# Shaping a minibinder against a Gordonia ABM domain protein

Our target is an ABM domain-containing protein from Gordonia, and the sequence we use may be just one domain of it. The site is a helical surface where small and hydrophobic side chains lie among charged ones.

Here is the target: MNENEIVMIATFPNIPEENVAAFTAAVAESLDAVRTEKGNLQYDWFMDDDRSRCVVLERYRDAAAVVEHVGNVAEVLPRLAQLGGGVEIDVLGTLPADLHAALESRVRAIHGLVAGK

And here is our starting minibinder, 91 residues long: SIEEKLPPEQKEILFQARLAIFSHMFKATDARNAGDKKELAKVQAALKERFSKLLREMNDDALRVIKEWTEKHFGGPIGDYILKVYNSVVN

Here is the predicted structure of the unmutated complex.
Amino acid sequence: MNENEIVMIATFPNIPEENVAAFTAAVAESLDAVRTEKGNLQYDWFMDDDRSRCVVLERYRDAAAVVEHVGNVAEVLPRLAQLGGGVEIDVLGTLPADLHAALESRVRAIHGLVAGK
Amino acid sequence: SIEEKLPPEQKEILFQARLAIFSHMFKATDARNAGDKKELAKVQAALKERFSKLLREMNDDALRVIKEWTEKHFGGPIGDYILKVYNSVVN
Repeated sequence: MNENEIVMIATFPNIPEENVAAFTAAVAESLDAVRTEKGNLQYDWFMDDDRSRCVVLERYRDAAAVVEHVGNVAEVLPRLAQLGGGVEIDVLGTLPADLHAALESRVRAIHGLVAGK
Repeated sequence: SIEEKLPPEQKEILFQARLAIFSHMFKATDARNAGDKKELAKVQAALKERFSKLLREMNDDALRVIKEWTEKHFGGPIGDYILKVYNSVVN
């Protein structure tokens, strides 16, 4: 991955059965909200077989792309978190200190790049 | 777009302003959900101080960008307070 790229792995750890339909509708809303993000290089949503847990793989060109994304999903993300048992974000790459500070309550872990192809 | 044509220093000021707004959004949401009015007041004061400084550094194009961006993305009490701070500096 390029030195400025930021990967986020967002986890919604517990989606009660009664919330699955609303959660799925909000996922579709999120995909619509991000369609114009040129710096959003990957935005893939995964669920386990029981649809009780969701993991999102997100790849951004740089910190400005993350900022654009957070703005676009500012209203839907809290709803997804409420429906999905909270949200925990793991970051791969280097998160600039000011962006980390702005997102600190949502970031669980950061792992820096040590090797790649 | 107007933002793409901004001088590099203005783009950086916009970036920092958006970060200040995100920090405020998360902290204000948490304070409100906890019913902690003293914490909410602290969060609001911190945004006012930081955002006001950034707004004073913006040229007219950047001020337009951050105002329209805020209006587009933030409704309700969070957006209302951000725009209150904006108006206290710009207007």

Every structure and outcome here is a computed prediction, untested by experiment.

Binder helix 1 provides most of the interface. Its F15, R18, F22 and M25 lie along the target stretch from V67 to A74, while Q16, L19, S23, F26 and D30 follow the target helix from D98 to R106. Binder H73, on helix 3, and F74, in the loop after it, also meet the first stretch.

Each round adds mutations to the best design so far, which I'll call the template. Residues belong to the binder unless I assign them to the target.

## The face of helix 1

We begin with L19A, S23W and F26Y, and in this variant the binder's predicted hold on the target is far weaker. In the template, L19 rests against target D98, L99 and A102, S23 against target A102, and F26 against target L103 and R106. Shrinking the first while enlarging the others may spoil the fit, though the variant has no reliable bound structure to confirm that.

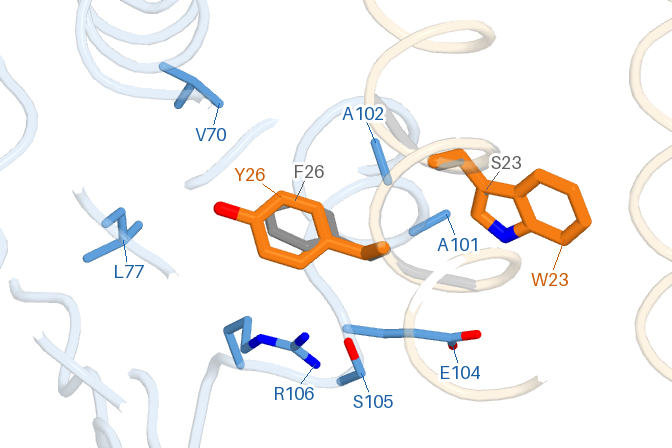
F26Y and S23W overlaid on the template's pose near target A102 and R106, with old side chains gray, new ones orange and target residues blue. Throughout, dashed lines are the polar contacts of just the one model drawn; the description keeps to bonds found in a majority of the models.

Round two brings Q16I, F22L and D30P, and the prediction places them far below the template. Isoleucine cannot make Q16's hydrogen bond to target D98, and leucine offers less surface than F22 lays over target V67, V70 and G71. Proline gives up D30's salt bridge with target R106 and may also distort the helix.

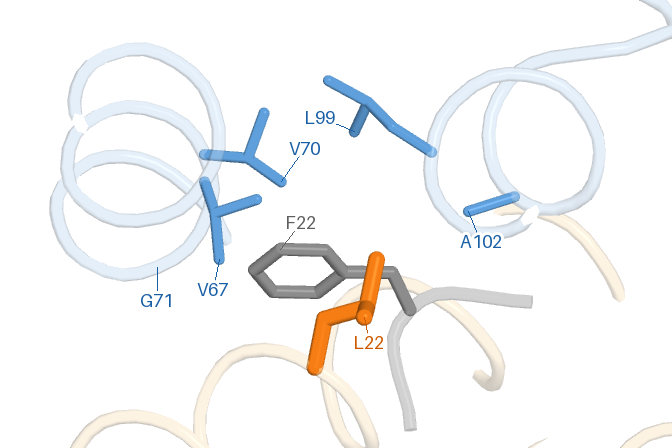
F22L beside target V67, V70 and G71.

## Helix 3 and the surface around target V67

A quick pass on H73Y with G75N: the pair seems to hurt predicted binding badly. H73 lies against target G71 and N72 and hydrogen bonds to that glycine's backbone, while G75 only grazes target E75. Tyrosine may be too long for that bond, or the loop may need glycine's flexibility.

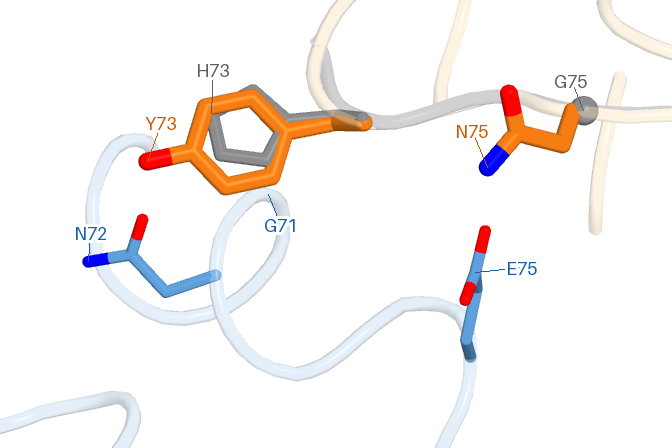
H73Y and G75N overlaid on the template's pose, with target G71, N72 and E75.

In round four, F15Y, R18K and W69R are predicted to make the binder far more potent. Y15 and K18 touch target V67, as their predecessors do. Where W69 only brushes target G71, R69 hydrogen bonds to the backbone of target V67 and forms a salt bridge with target E68. Nearby, H73 trades its packing against target N72 for a hydrogen bond to it.

Arginine beside an acid is an appealing explanation, but the three mutations arrive together, so we cannot divide the credit. All three enter the template.

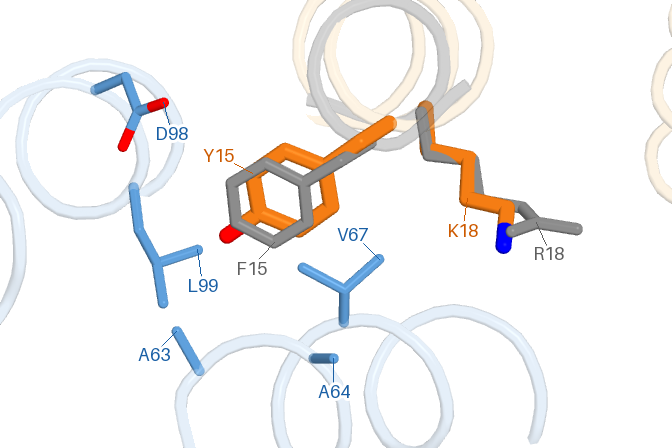
F15Y and R18K near target A63, A64 and V67.

## The loop beside target A74

With S23A and F74N, the binder's modelled hold is far weaker. A23 keeps serine's contact with target A102, but N74 makes no lasting contact where F74 covers target A74. Helix 1's contacts change too: L19 loses target A102, and F22 gains it while losing target V67 and G71. K18 finds a salt bridge with target E68, but E3 brings a like charge close to the same acid.

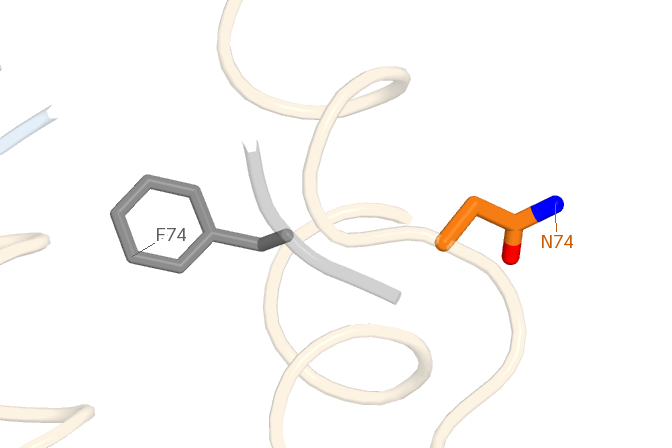
F74N, with the old binder overlaid on the new pose and no target residue near enough to draw.

Round six pairs S23A with F74L, and the calculation puts it below the template. A23 again meets target A102, while L74 only skims target A74 and E75. Since these two variants differ only at position 74, we can say that leucine is predicted to do better there than asparagine, probably because it keeps some hydrophobic cover. Any cost of S23A remains unknown, and we keep neither variant.

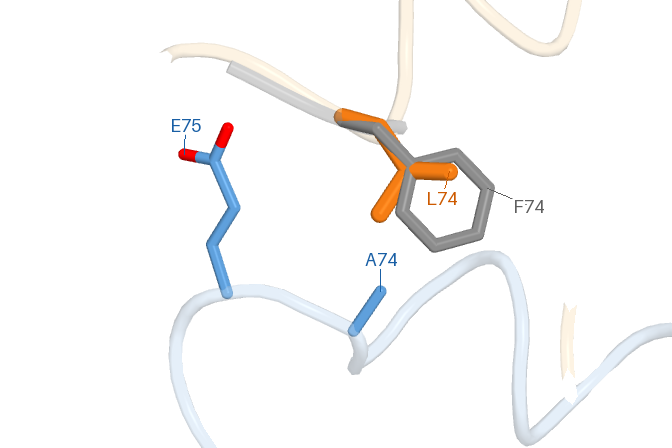
F74L beside target A74 and E75.

## Along helix 1 and across to helix 3

A quick look at M25F, F26G and D30Q: they seem to hurt computed binding severely. Glycine removes the ring that lies on target L103 and R106, and it is a poor helix former. Glutamine lacks the charge D30 offers that arginine, and F25 may be too rigid where methionine meets target A74.

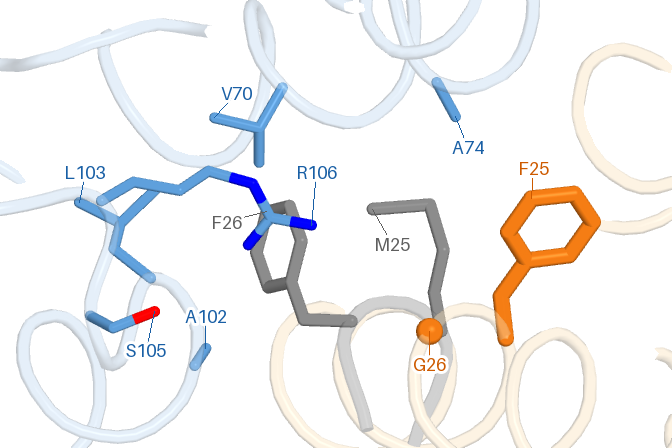
F26G and M25F near target A74, L103 and R106.

K18R, L19F and F26W, in round eight, are expected to leave the binder far less potent. K18R restores the original arginine beside target V67. The other two enlarge side chains already seated against the target helix carrying L99 and L103. Crowding is plausible, but the variant cannot be placed with confidence.

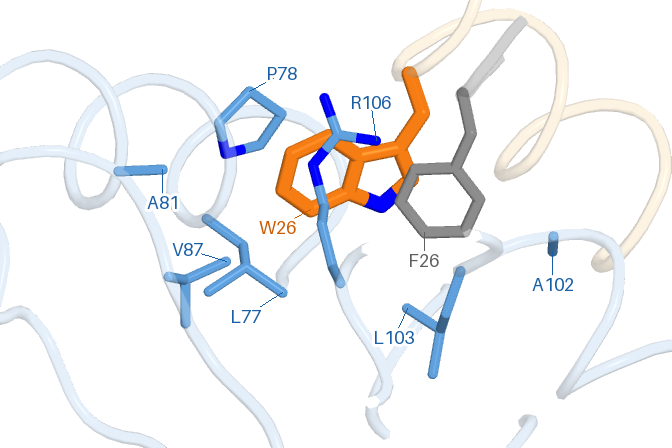
F26W among target L77, P78, L103 and R106.

In the L19D, F26E and H73R variant, the predicted grip is much weaker. Two hydrophobic contacts become acids, which are costly to bury, and D19 would face the like charge of target D98. Arginine may also overshoot H73's hydrogen bonds to target G71 and N72.

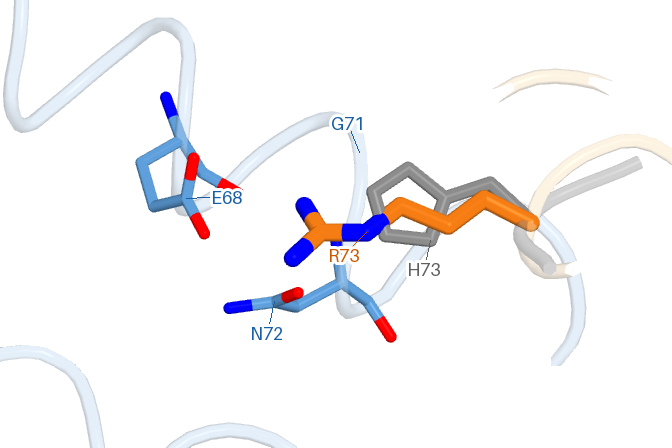
H73R overlaid on the template's pose, with target E68, G71 and N72.

Round ten tries Y15L and R69K, which the prediction ranks far below the template. Leucine removes the ring against target V67. Lysine keeps the charge, but may not reach both target E68 and the backbone of target V67 as arginine's broad head does. Either loss could be responsible.

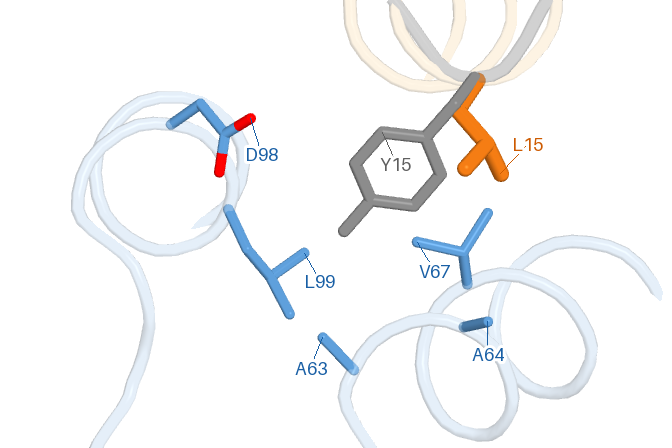
Y15L overlaid on the template's pose near target A63, A64 and V67.

A quick pass on F22Y with R69W: together they seem to help predicted binding. Y22 keeps the ring's contacts with target V67, V70 and G71, and adds hydrogen bonds to the backbone of target V67 and G71. Glycine leaves its backbone accessible, which plausibly suits a hydroxyl on a well-seated ring.

Returning to W69 gives up arginine's hydrogen bond and salt bridge for a light touch on target G71, so those bonds look dispensable, at least with Y22 present. Meanwhile K27 gains a salt bridge with target E104, and H73 goes back from hydrogen bonding with target N72 to packing against it. Both mutations go into the template.

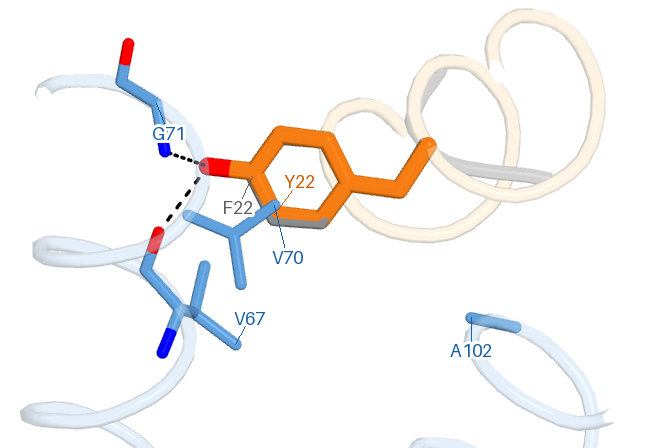
F22Y beside target V67, V70 and G71.

## The patches at target L103 and G71

F26D and H73K, our twelfth round, are predicted to render the binder far less potent. Aspartate might look like a partner for target R106, but it cannot replace a ring against target L103. Flexible lysine may likewise fit poorly where histidine sits on target G71 and N72.

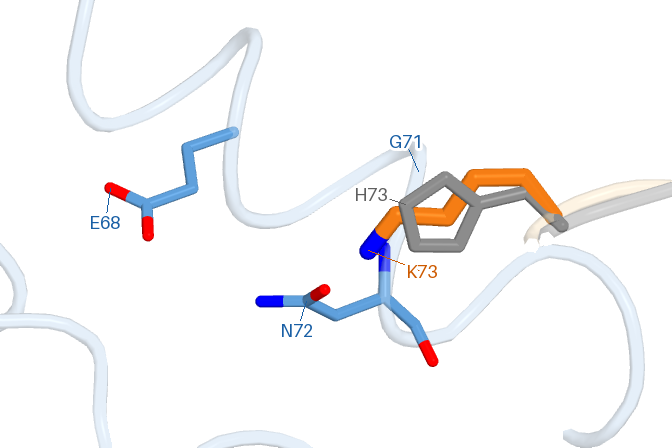
H73K overlaid on the template's pose, with target E68, G71 and N72.

With M25T and F26Y, the computed hold is far weaker. Threonine is shorter than the methionine reaching target A74, and less comfortable in a helix. Tyrosine adds the same hydroxyl we saw at position 22, but near target L103 it may find no partner. The paired mutations leave the cause open.

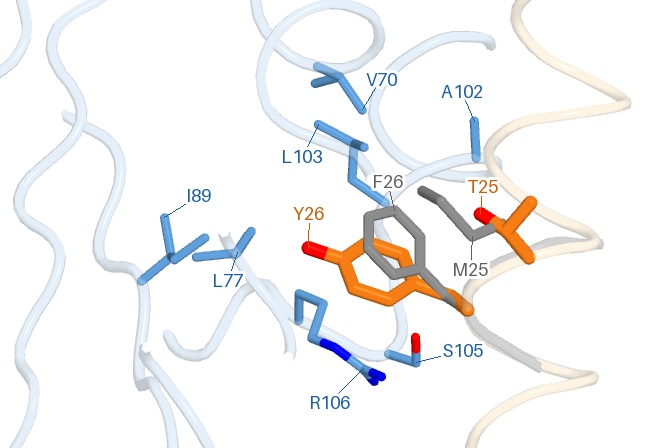
F26Y and M25T overlaid on the template's pose near target L77, L103 and R106.

Modelling L19R, F26L and D30G places them far below the template. Arginine could in principle pair with target D98, but it brings charge to L19's hydrophobic contacts with target L99 and A102. Target R106, meanwhile, is denied both F26's ring and D30's charge.

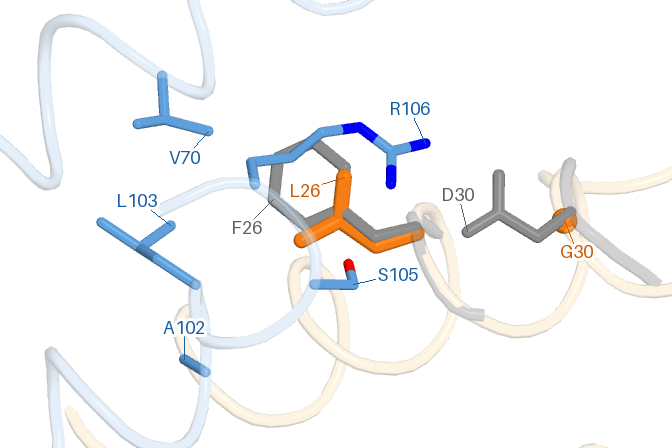
F26L and D30G overlaid on the template's pose near target L103 and R106.

A quick look at round fifteen, F26L, K27Y and H73Y: predicted binding seems to suffer greatly. Leucine offers target L103 and R106 less surface, and Y27 cannot form K27's salt bridge with target E104. Y73 may disturb histidine's backbone bond to target G71.

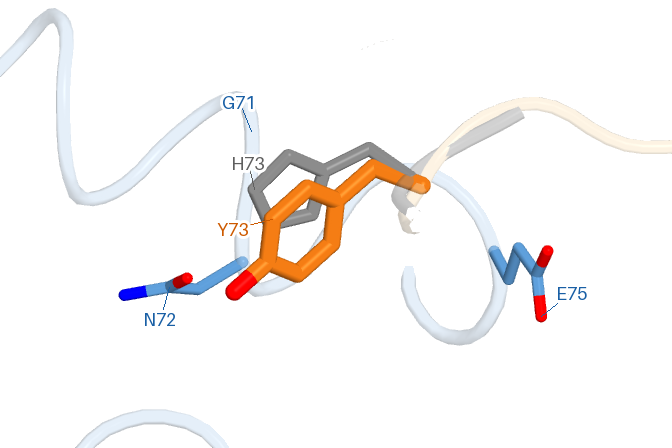
H73Y overlaid on the template's pose, with target G71, N72 and E75.

Y22L, F26W and H73T are expected to make the binder much less potent, and here we can inspect the new contacts. L22 still touches target V67 and V70, but loses target G71 and the backbone hydrogen bonds. W26 keeps target R106 while exchanging target L103 for L77 and P78, as though the larger ring needs a different seat. T73 touches target G71 without histidine's hydrogen bond or its contact with target N72.

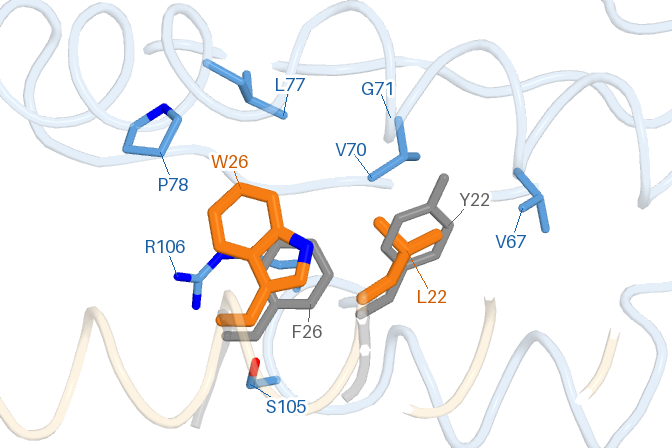
F26W and Y22L with target V67, V70, L77, P78 and R106.

In the L19Q, Y22F and F26G variant, the modelled hold is far weaker. Glutamine would put a polar group against target L99, phenylalanine lacks the hydroxyl that bonds to the target backbone, and glycine leaves nothing to cover target L103. These losses probably compound.

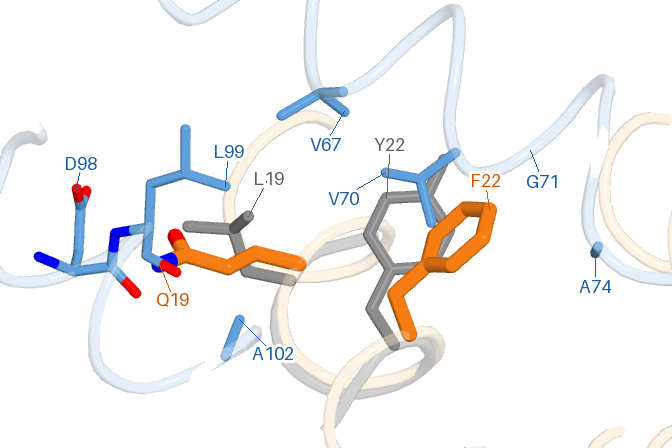
Y22F and L19Q overlaid on the template's pose near target V67, G71 and L99.

## Outside the interface and along its rim

Round eighteen makes I2R, K37E and K67L, and the prediction places them above the template. They sit in the binder's opening loop, helix 2 and helix 3, respectively, and none has a steady target contact before or after. The contacts do not explain the gain, though an effect on the binder's own fold or charge distribution is possible. All three join the template.

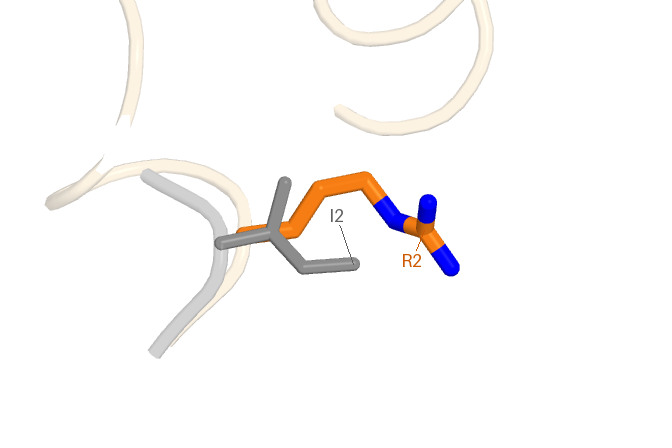
I2R, with no target residue near enough to draw.

L19F, K27R and T29V are predicted to leave the binder far less potent. Phenylalanine may crowd leucine's place against target D98, L99 and A102. Arginine keeps the charge facing target E104 but alters its geometry, and valine removes a hydroxyl from a residue that only grazes target R106. Without a dependable bound structure, these remain guesses.

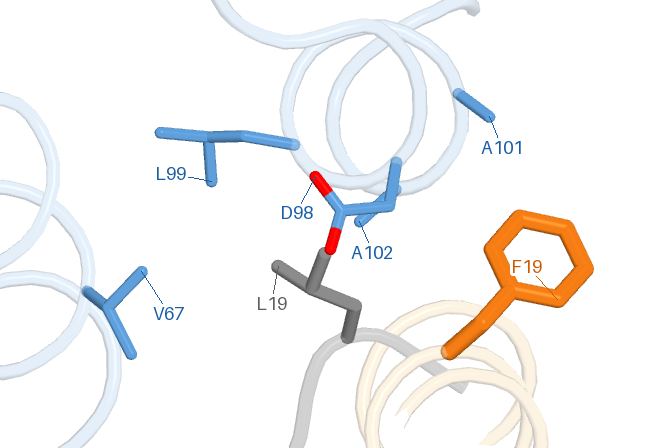
L19F beside target D98, L99 and A102.

## The whole interface

The best design is the one from round eighteen, predicted to bind far better than the start. It carries I2R, F15Y, R18K, F22Y, K37E and K67L, with the original tryptophan back at position 69.

Here is its sequence: SREEKLPPEQKEILYQAKLAIYSHMFKATDARNAGDEKELAKVQAALKERFSKLLREMNDDALRVILEWTEKHFGGPIGDYILKVYNSVVN

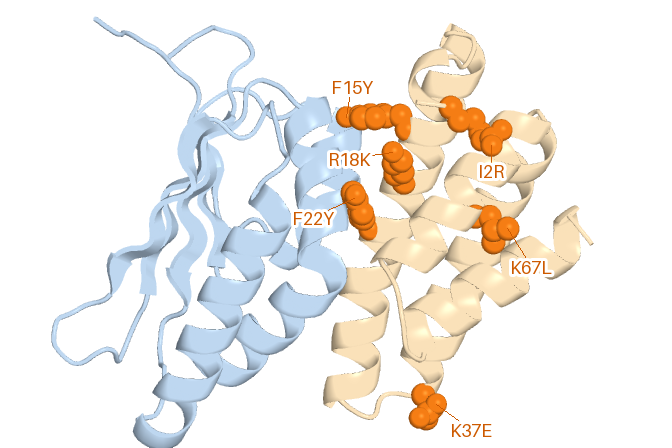
The final complex, with the target pale blue, the binder pale orange and side chains that differ from the start as orange spheres.

So what does this target want? The predictions favor a helix with closely fitted hydrophobic side chains: leucine at 19 against target L99 and A102, and phenylalanine at 26 against target L103 and R106. Every variant replacing either fares far worse, although always alongside other mutations. At 22 they favor tyrosine, which both covers the target surface from V67 to G71 and hydrogen bonds to its backbone.

Around that core, the favored design has Y15 and K18 on target V67, H73 bonded to target G71, and hydrophobic M25 and F74 over target A74. It keeps a small residue at 23, and pairs Q16, K27 and D30 with target D98, E104 and R106, respectively. The predictions argue against charges or changes of size at 19 and 26, glycine or proline in the contact helix, replacing H73, and a small polar residue at 74.